# A helical minibinder against an insect receptor domain

The starting design is a 91-residue helical minibinder that lays its second and third helices across a largely nonpolar face of its target. That target is a receptor ligand binding region domain-containing protein from Neoptera, possibly a single domain of it. All structures and effects on binding described here come from computational prediction, not from experiment.

Target sequence: MGSTVGRLFSRQCEGTLVLKEYEYLPKRKSNRIVSILGLFELSVGDAPRADGVSELAAARLAVEHVNKRGLLPGYRLHLITNDTKCDPGVGVDRFFHALYTERDSRMVMLLGTACSEVTESIAKIVPYWNIVQVS

Starting design: MEKYDYSKLSDEQKNEIIEALKERMSGASLTPESIIKPVVIQLQILKVQNGEDPYKDAGKLDEDGNPDLISDKESKSYAKIARAAKKLALQ

The two are predicted to dock like this:
Amino acid sequence: MGSTVGRLFSRQCEGTLVLKEYEYLPKRKSNRIVSILGLFELSVGDAPRADGVSELAAARLAVEHVNKRGLLPGYRLHLITNDTKCDPGVGVDRFFHALYTERDSRMVMLLGTACSEVTESIAKIVPYWNIVQVS
Amino acid sequence: MEKYDYSKLSDEQKNEIIEALKERMSGASLTPESIIKPVVIQLQILKVQNGEDPYKDAGKLDEDGNPDLISDKESKSYAKIARAAKKLALQ
Repeated sequence: MGSTVGRLFSRQCEGTLVLKEYEYLPKRKSNRIVSILGLFELSVGDAPRADGVSELAAARLAVEHVNKRGLLPGYRLHLITNDTKCDPGVGVDRFFHALYTERDSRMVMLLGTACSEVTESIAKIVPYWNIVQVS
Repeated sequence: MEKYDYSKLSDEQKNEIIEALKERMSGASLTPESIIKPVVIQLQILKVQNGEDPYKDAGKLDEDGNPDLISDKESKSYAKIARAAKKLALQ
């Protein structure tokens, strides 16, 4: 067995990083699937947060626009979303959950978040996965 | 140069191109426009890392030489829709 660490990832994070075979999306279709993870503060307690809802709407419109206009030739963009509740532990949990459950797409970008503690926690992680964070 | 064999770039040459692409990535708030540009650039960065041409099939360019990703009319329309979603969430 050759190296199990992807050429785009560091092995420095506890050895639980996504393996290289999960970073190479096989060509199963004419279009490869790439994904954006949107992490938003969608609730405060049980109530929605309007700013997070607005950001979610913006992300959906952007993804629709990119796919309809064909701005990523050979690729289809998929949006994954989740609520951070402005909690860094929740944010990190949701990031790794999405990373491990989305096996058919390559995560390329993370959108979020409006809460600085969540943003800072995630910013320490994403470079090891070659994911750009936009907040 | 219109066609260049990106597979022959050294790691140092790739990194120079990637850093230039990263400089074009800066943005402010999360709007439809400020999401679209970085995702396109990130894919270009991934292509350079793989030794692929980042500009293949890039489409029309604007007057500054950047890909023409979204018109002002589209950007304003999408911003209006996102604000409407915010108002509905407050009801």

Binder helix 2 presents Ile35, Ile36, Val39 and Leu43 to a surface that includes target Ala58, Ala62, Leu72, Met109 and Leu111. Helix 3 follows a target helix, with binder Tyr78 hydrogen-bonded to target His65 and salt bridges from binder Glu74 and Lys86 to target Arg69 and Asp51, respectively. Each step makes replacements in the incumbent, the best binder so far, and is judged against it.

## 1. Position 46

With p.Leu46Ile, predicted affinity decreases sharply. Leu46, in binder helix 2, rests against target Arg106 and Val108, whereas the variant has no reliable placement. Isoleucine has the same volume but branches nearer the backbone, which suggests that shape matters here.

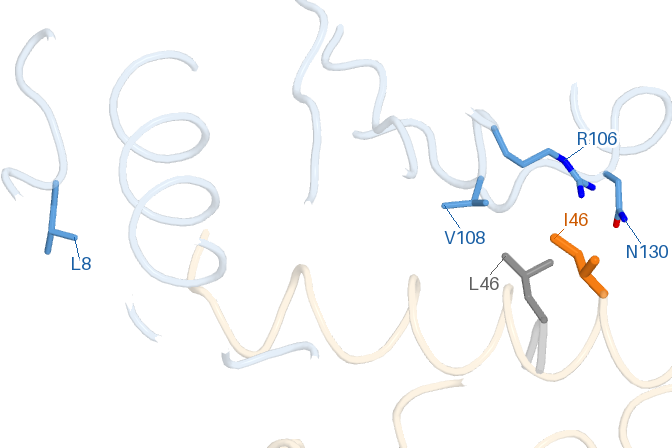
The close-up shows p.Leu46Ile near target Arg106 and Val108, with the old side chain gray, the new one orange and target residues blue. Only one of the repeated predictions is pictured each time, with dashes for its possible hydrogen bonds; the text follows the consensus of the predictions, so the two can differ.

## 2. Position 69

The calculation strongly disfavors p.Leu69Phe. The binder's loop residue Leu69 touches target Leu71 and hydrogen-bonds through its backbone to target His65. Phenylalanine could in principle do both, but the complex becomes uncertain and offers no contacts to explain the loss.

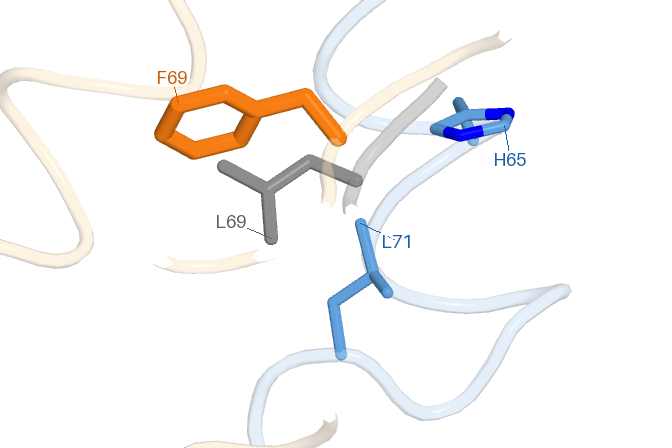
Target His65 and Leu71 accompany p.Leu69Phe.

## 3. Positions 47, 69 and 82

For p.Lys47Arg/p.Leu69Phe/p.Ala82Gln, predicted affinity decreases steeply. In the incumbent, Lys47 of helix 2 grazes target Tyr75, and the backbone of Ala82 in helix 3 hydrogen-bonds to target Ser54. No dependable complex emerges. Phe69 alone has the same effect, so little can be said about its companions.

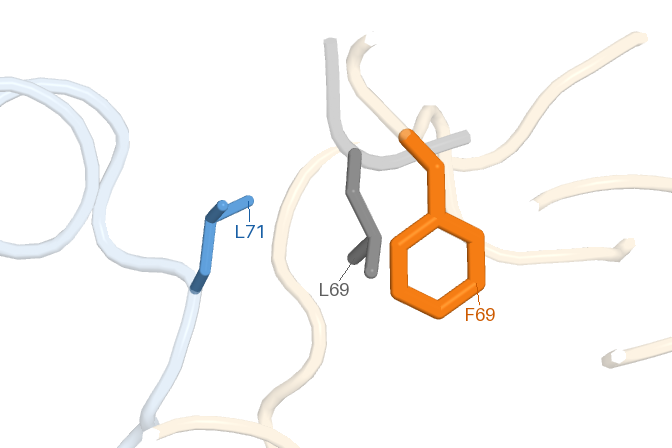
Overlaid on the earlier pose, p.Leu69Phe appears near target Leu71.

## 4. Position 46

The replacement p.Leu46Trp is heavily disfavored by the calculation. The model can no longer position the binder with confidence. An indole ring may be too bulky for the space leucine occupies beside target Arg106 and Val108.

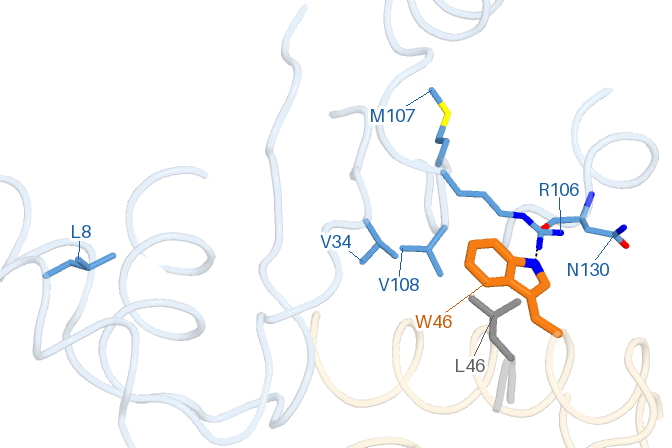
Target Val34, Arg106 and Val108 surround p.Leu46Trp.

## 5. Position 85

Predicted affinity decreases greatly with p.Ala85Gly. Binder Ala85 only brushes target Val53 and Ala57, yet without its methyl group the docking is uncertain. Glycine's flexibility may weaken helix 3.

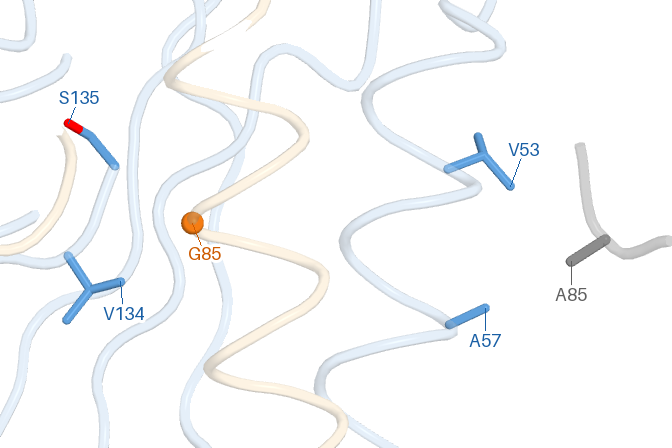
Overlaid on the earlier pose, p.Ala85Gly appears with target Val53 and Ala57.

## 6. Position 70

The calculation disfavors p.Ile70Leu by a wide margin. Ile70, in a binder loop, lies against target His65; leucine keeps no consistent contact, and the binder moves. Isoleucine's branching may help hold the loop in place.

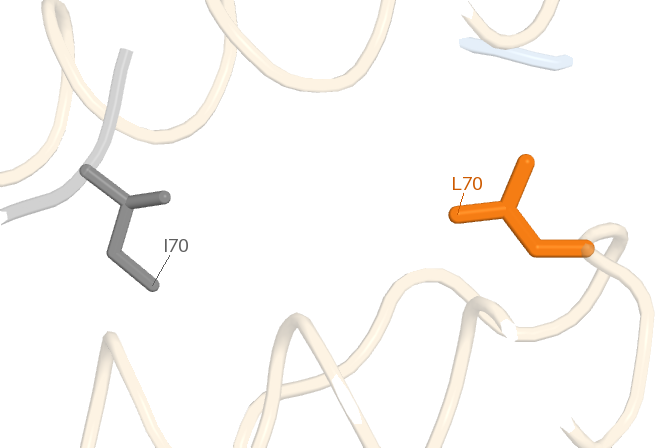
The view of p.Ile70Leu places the old binder on the new pose, with no target residue close enough to draw.

## 7. Position 43

With p.Leu43Ile, predicted affinity is essentially unchanged. This helix 2 residue keeps its contact with target Leu72 while trading Tyr75 for Leu25, Val34 and Val108. One nonpolar fit apparently substitutes for another, and the incumbent retains leucine.

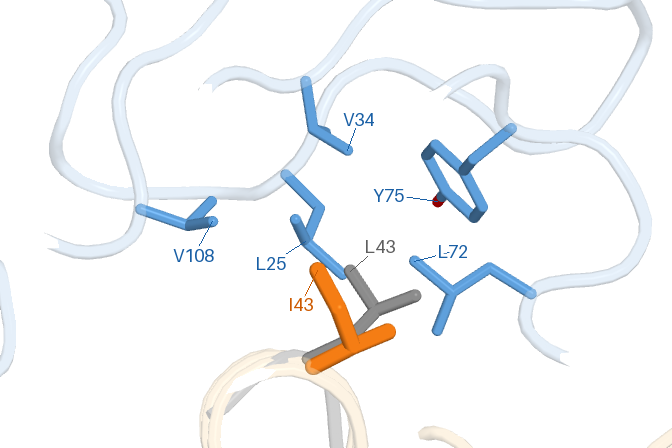
Target Leu25, Val34, Leu72, Tyr75 and Val108 frame p.Leu43Ile.

## 8. Position 46

A large decrease in predicted affinity follows p.Ala46's introduction by p.Leu46Ala. Alanine probably cannot reach target Arg106 and Val108 as leucine does, and the binding mode is left unresolved. Smaller, larger and differently branched side chains all fare poorly here.

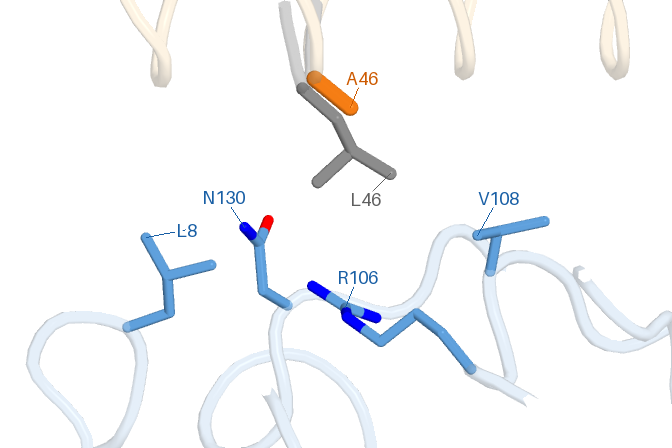
Overlaid on the earlier pose, p.Leu46Ala appears with target Arg106 and Val108.

## 9. Position 35

With p.Ile35Trp, predicted affinity increases. In binder helix 2, Ile35 covers target Ala58, Ala59, Ala62 and Leu111. Tryptophan gives up Ala58 but extends to target Ile36, Met109 and Val134, plausibly burying more nonpolar surface where small alanines leave room. Nearby, binder Ala28 gains target Val134, and binder Leu30 exchanges target Glu55 for Ala114 and Ser135. The Trp35 design becomes the incumbent.

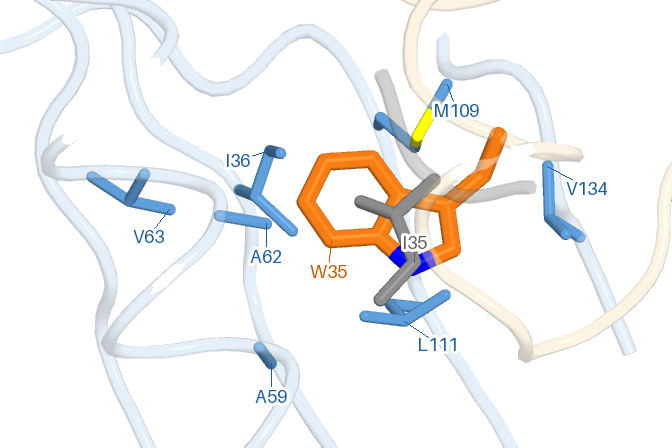
Target Ile36, Ala59, Ala62, Met109, Leu111 and Val134 surround p.Ile35Trp.

## 10. Position 40

The calculation strongly disfavors p.Val40Met. Val40 of binder helix 2 meets target Leu72, while the methionine variant yields no trustworthy arrangement. The longer side chain may crowd a site suited to a compact one.

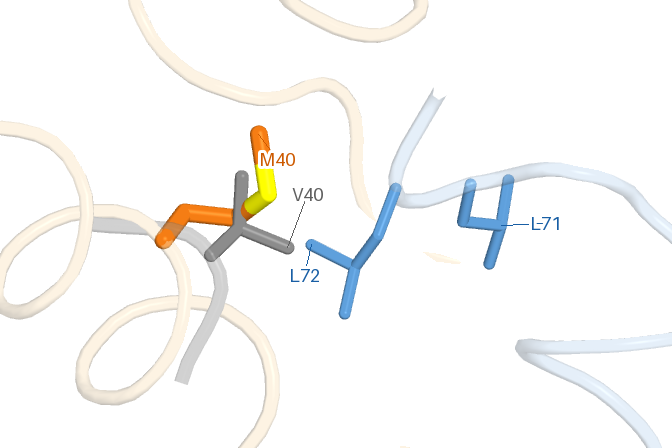
Target Leu71 and Leu72 are drawn beside p.Val40Met.

## 11. Positions 35, 37 and 40

Predicted affinity decreases markedly for p.Trp35Ile/p.Lys37Arg/p.Val40Met. These helix 2 changes remove the indole, alter a lysine with no regular target partner and repeat Met40. The placement is again doubtful, and Met40 could account for that by itself.

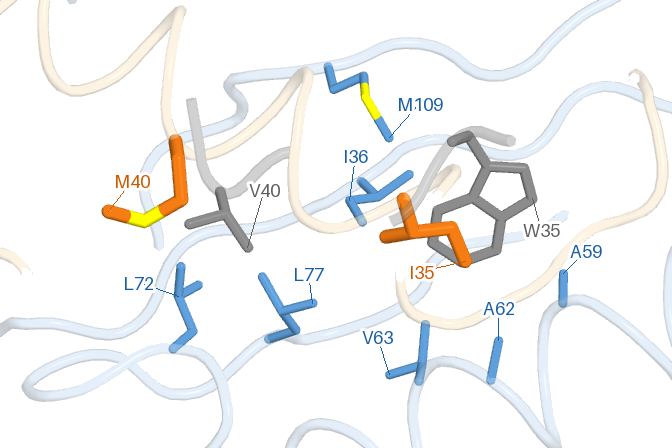
The view shows p.Trp35Ile/p.Val40Met with target Ala62, Leu72 and Met109.

## 12. Positions 29, 30 and 39

The combination p.Ser29Val/p.Leu30Tyr/p.Val39Tyr is strongly disfavored by the calculation. In the incumbent's loop, Ser29 skims target Val134 and Ser135, and Leu30 contacts target Leu111, Ala114 and Ser135. Val39 of helix 2 sits on target Ile36 and Met109. The tyrosines may overfill these sites, but without a credible complex no single cause stands out.

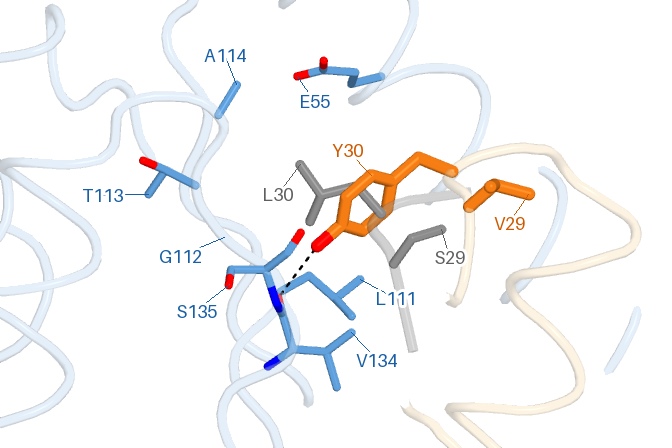
Target Leu111, Val134 and Ser135 appear with p.Ser29Val/p.Leu30Tyr.

## 13. Positions 60, 69 and 82

With p.Lys60Glu/p.Leu69Pro/p.Ala82Tyr, predicted affinity decreases substantially. Binder loop position 60 makes no lasting contact either way. Pro69 loses the backbone hydrogen bond that Leu69 makes to target Arg69 in this incumbent, and Tyr82 meets target Ala58 where alanine met Ser54. Binder Tyr78 also loses target Leu61 and its hydrogen bond to His65, while binder Glu19 approaches the like-charged target Glu14. A constrained loop or a displaced helix 3 could be responsible.

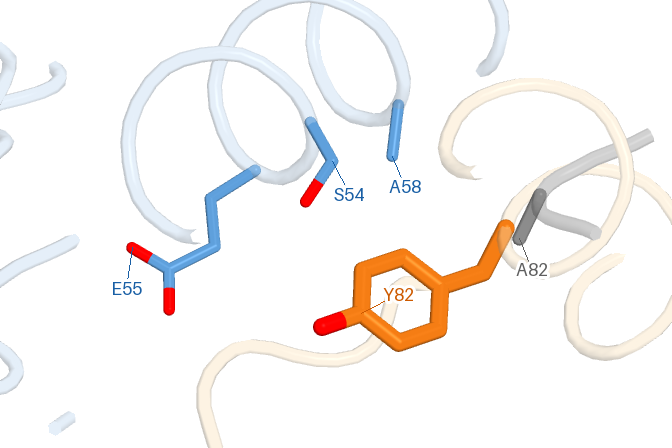
With the old binder laid on the new pose, p.Ala82Tyr appears near target Ser54 and Ala58.

## 14. Position 69

On the Trp35 incumbent, p.Leu69Phe leaves predicted affinity about level. Phenylalanine preserves the backbone hydrogen bond to target Arg69 and settles against that residue and Leu71, while binder Asp57 loses target Pro73. The contrast with step 2 suggests that tolerance depends on how the rest of the binder sits. Leu69 stays.

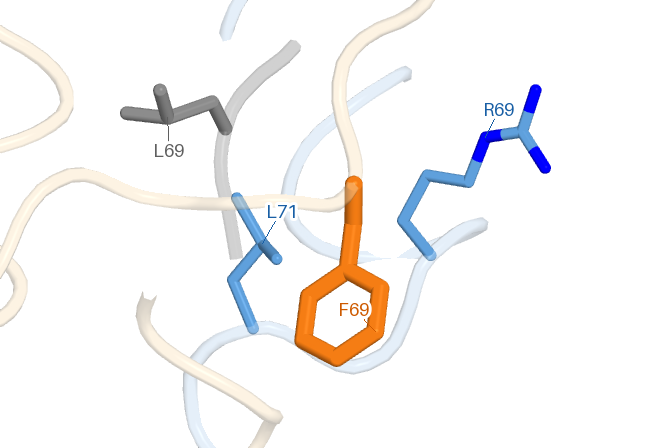
With the old binder laid on the new pose, p.Leu69Phe appears beside target Arg69 and Leu71.

## 15. Positions 28, 57 and 90

The calculation heavily disfavors p.Ala28Phe/p.Asp57Asn/p.Leu90Lys. Binder loop positions 28 and 57 keep their respective partners, target Val134 and Pro73. In helix 3, Lys90 gives up leucine's contact with target Ala50, a poor partner for a charged group. The backbone hydrogen bond of binder Leu69 also disappears, and the loss cannot be assigned to one replacement.

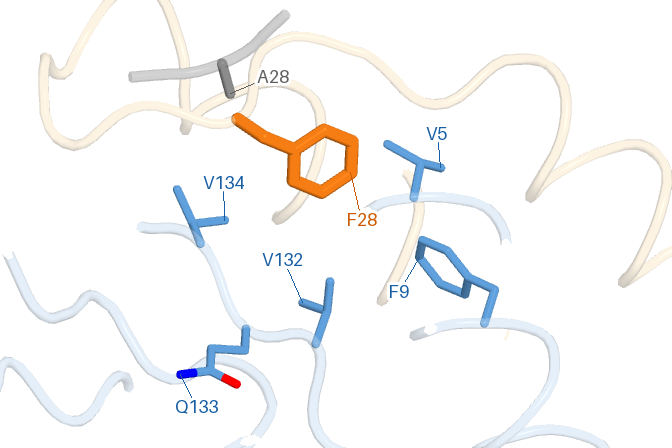
Target Phe9, Val132 and Val134 are drawn around p.Ala28Phe.

## 16. Position 38

Predicted affinity decreases with p.Pro38Ala. Pro38 of binder helix 2 makes only glancing contact with target Met109, and alanine lightly touches Met109 and Val134. Binder Trp35 loses target Val134 as binder Leu30 gains it, so the cost may lie in how the neighbors repack.

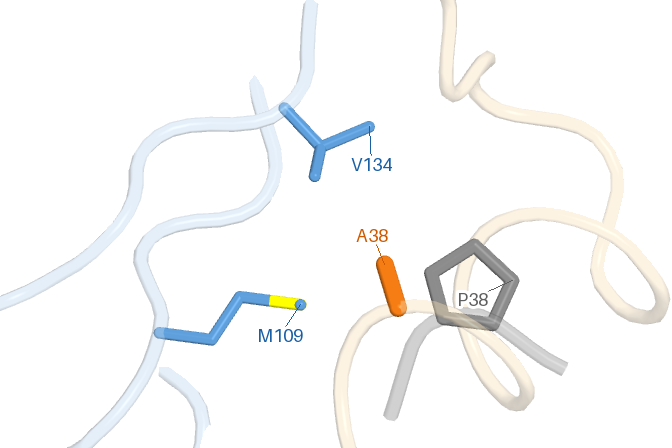
Target Met109 and Val134 flank p.Pro38Ala.

## 17. Position 30

The replacement p.Leu30Phe brings a steep decrease in predicted affinity. The ring keeps target Leu111 and Ser135, leaves Ala114, and reaches Phe40, Glu55, Gly112 and Thr113. Far away, binder Leu69 loses its backbone hydrogen bond and binder Tyr78 leaves target Leu61. Accommodating a ring in this loop may disturb the rest of the interface.

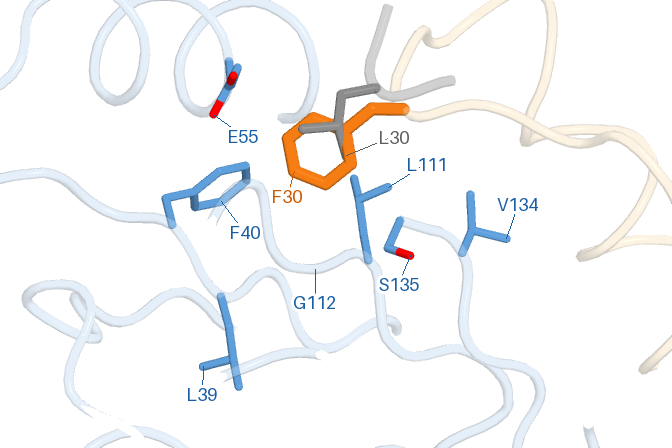
Target Phe40, Glu55, Leu111 and Ser135 surround p.Leu30Phe.

## 18. Positions 20, 35 and 38

The calculation favors p.Ala20Lys/p.Trp35Ile/p.Pro38Ala. Ile35 returns to target Ala58, Ala59, Ala62 and Leu111, and Ala38 now rests properly on target Met109. Binder Leu30 recovers target Glu55 and Val134. Position 20, in helix 1, has no persistent contact before or after, although binder Asp11 in that helix gains target Cys13.

Ala38 is disfavored beside Trp35, so it may suit the smaller isoleucine better, or Lys20 may contribute indirectly. No variant separates these possibilities. All three replacements pass into the new incumbent.

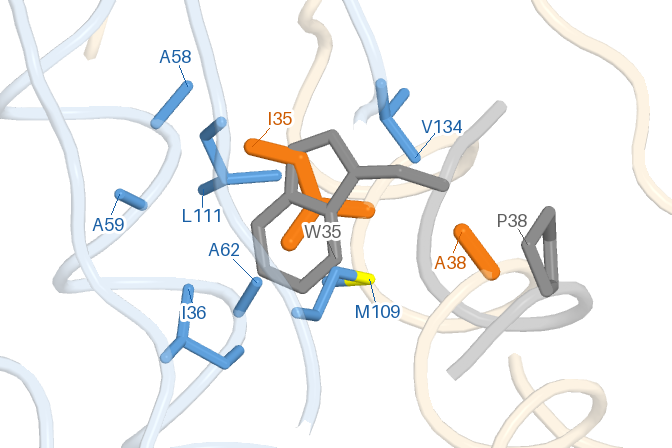
The view shows p.Trp35Ile/p.Pro38Ala with target Ala58, Ala62, Met109 and Leu111.

## 19. Positions 46, 52 and 70

For p.Leu46Phe/p.Glu52Gln/p.Ile70Met, predicted affinity decreases sharply. Phe46 keeps leucine's current partners, target Leu25 and Val108, and Met70 stays on target His65. In a binder loop, Gln52 lacks glutamate's charge and scarcely reaches target Lys27, while binder Gln49 loses its hydrogen bond to target Gln12. Weaker polar pairing may matter, but positions 46 and 70 are already sensitive on their own.

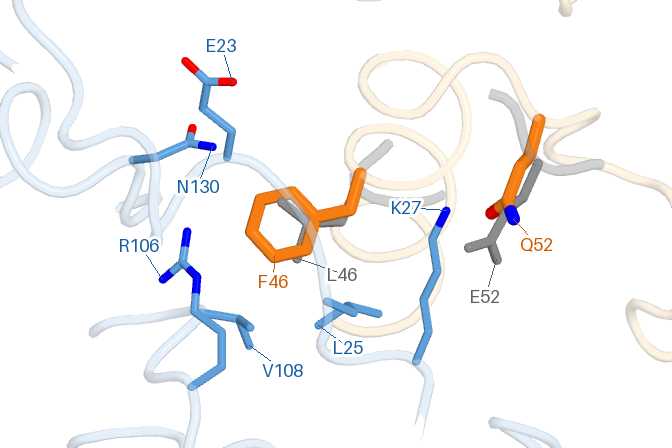
Target Leu25, Lys27 and Val108 appear with p.Leu46Phe/p.Glu52Gln.

## What the target asks of a binder

The best design comes from step 18. It differs from the start only by p.Ala20Lys/p.Pro38Ala, yet is far more favored by the calculation and has a confidently modelled interface.

Final design: MEKYDYSKLSDEQKNEIIEKLKERMSGASLTPESIIKAVVIQLQILKVQNGEDPYKDAGKLDEDGNPDLISDKESKSYAKIARAAKKLALQ

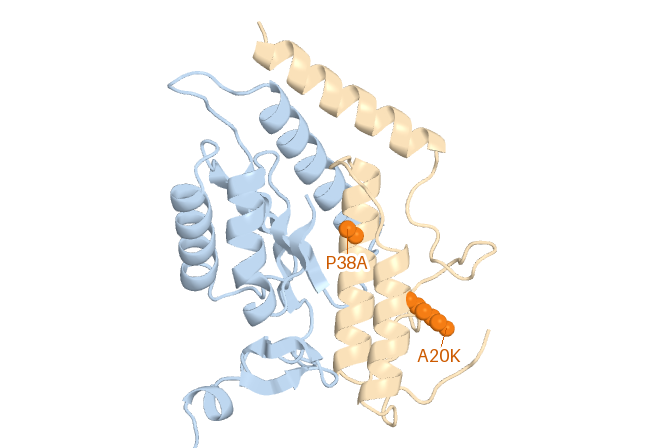
The whole final complex shows the target in pale blue, the binder in pale orange and side chains that differ from the start as orange spheres.

The predictions favor an aliphatic core. Binder Leu30, Ile35, Ile36 and Val39 cover the surface around target Ala62, Met109 and Leu111, while binder Leu43 meets target Leu72 and binder Leu46 meets target Val108. Position 43 accepts isoleucine, and position 35 can take tryptophan, though the best design pairs Ile35 with Ala38 and Lys20.

Polar contacts border this core. Binder Gln42 hydrogen-bonds to the backbone of target Val108, and binder Gln49 and Asn50 engage target Gln12 and Leu25, respectively. Along helix 3, the best model keeps Tyr78 on target His65, Glu74 paired with target Arg69, and Lys86 with target Asp51.

The calculation argues against replacing binder Leu46 or Ile70, even with an isomer, and against phenylalanine at 30, methionine at 40 and glycine at 85. Replacements at 38 and 69 need to be judged in the context of the whole binder. Overall, the predictions favor closely fitted nonpolar side chains that leave the surrounding hydrogen bonds and salt bridges intact.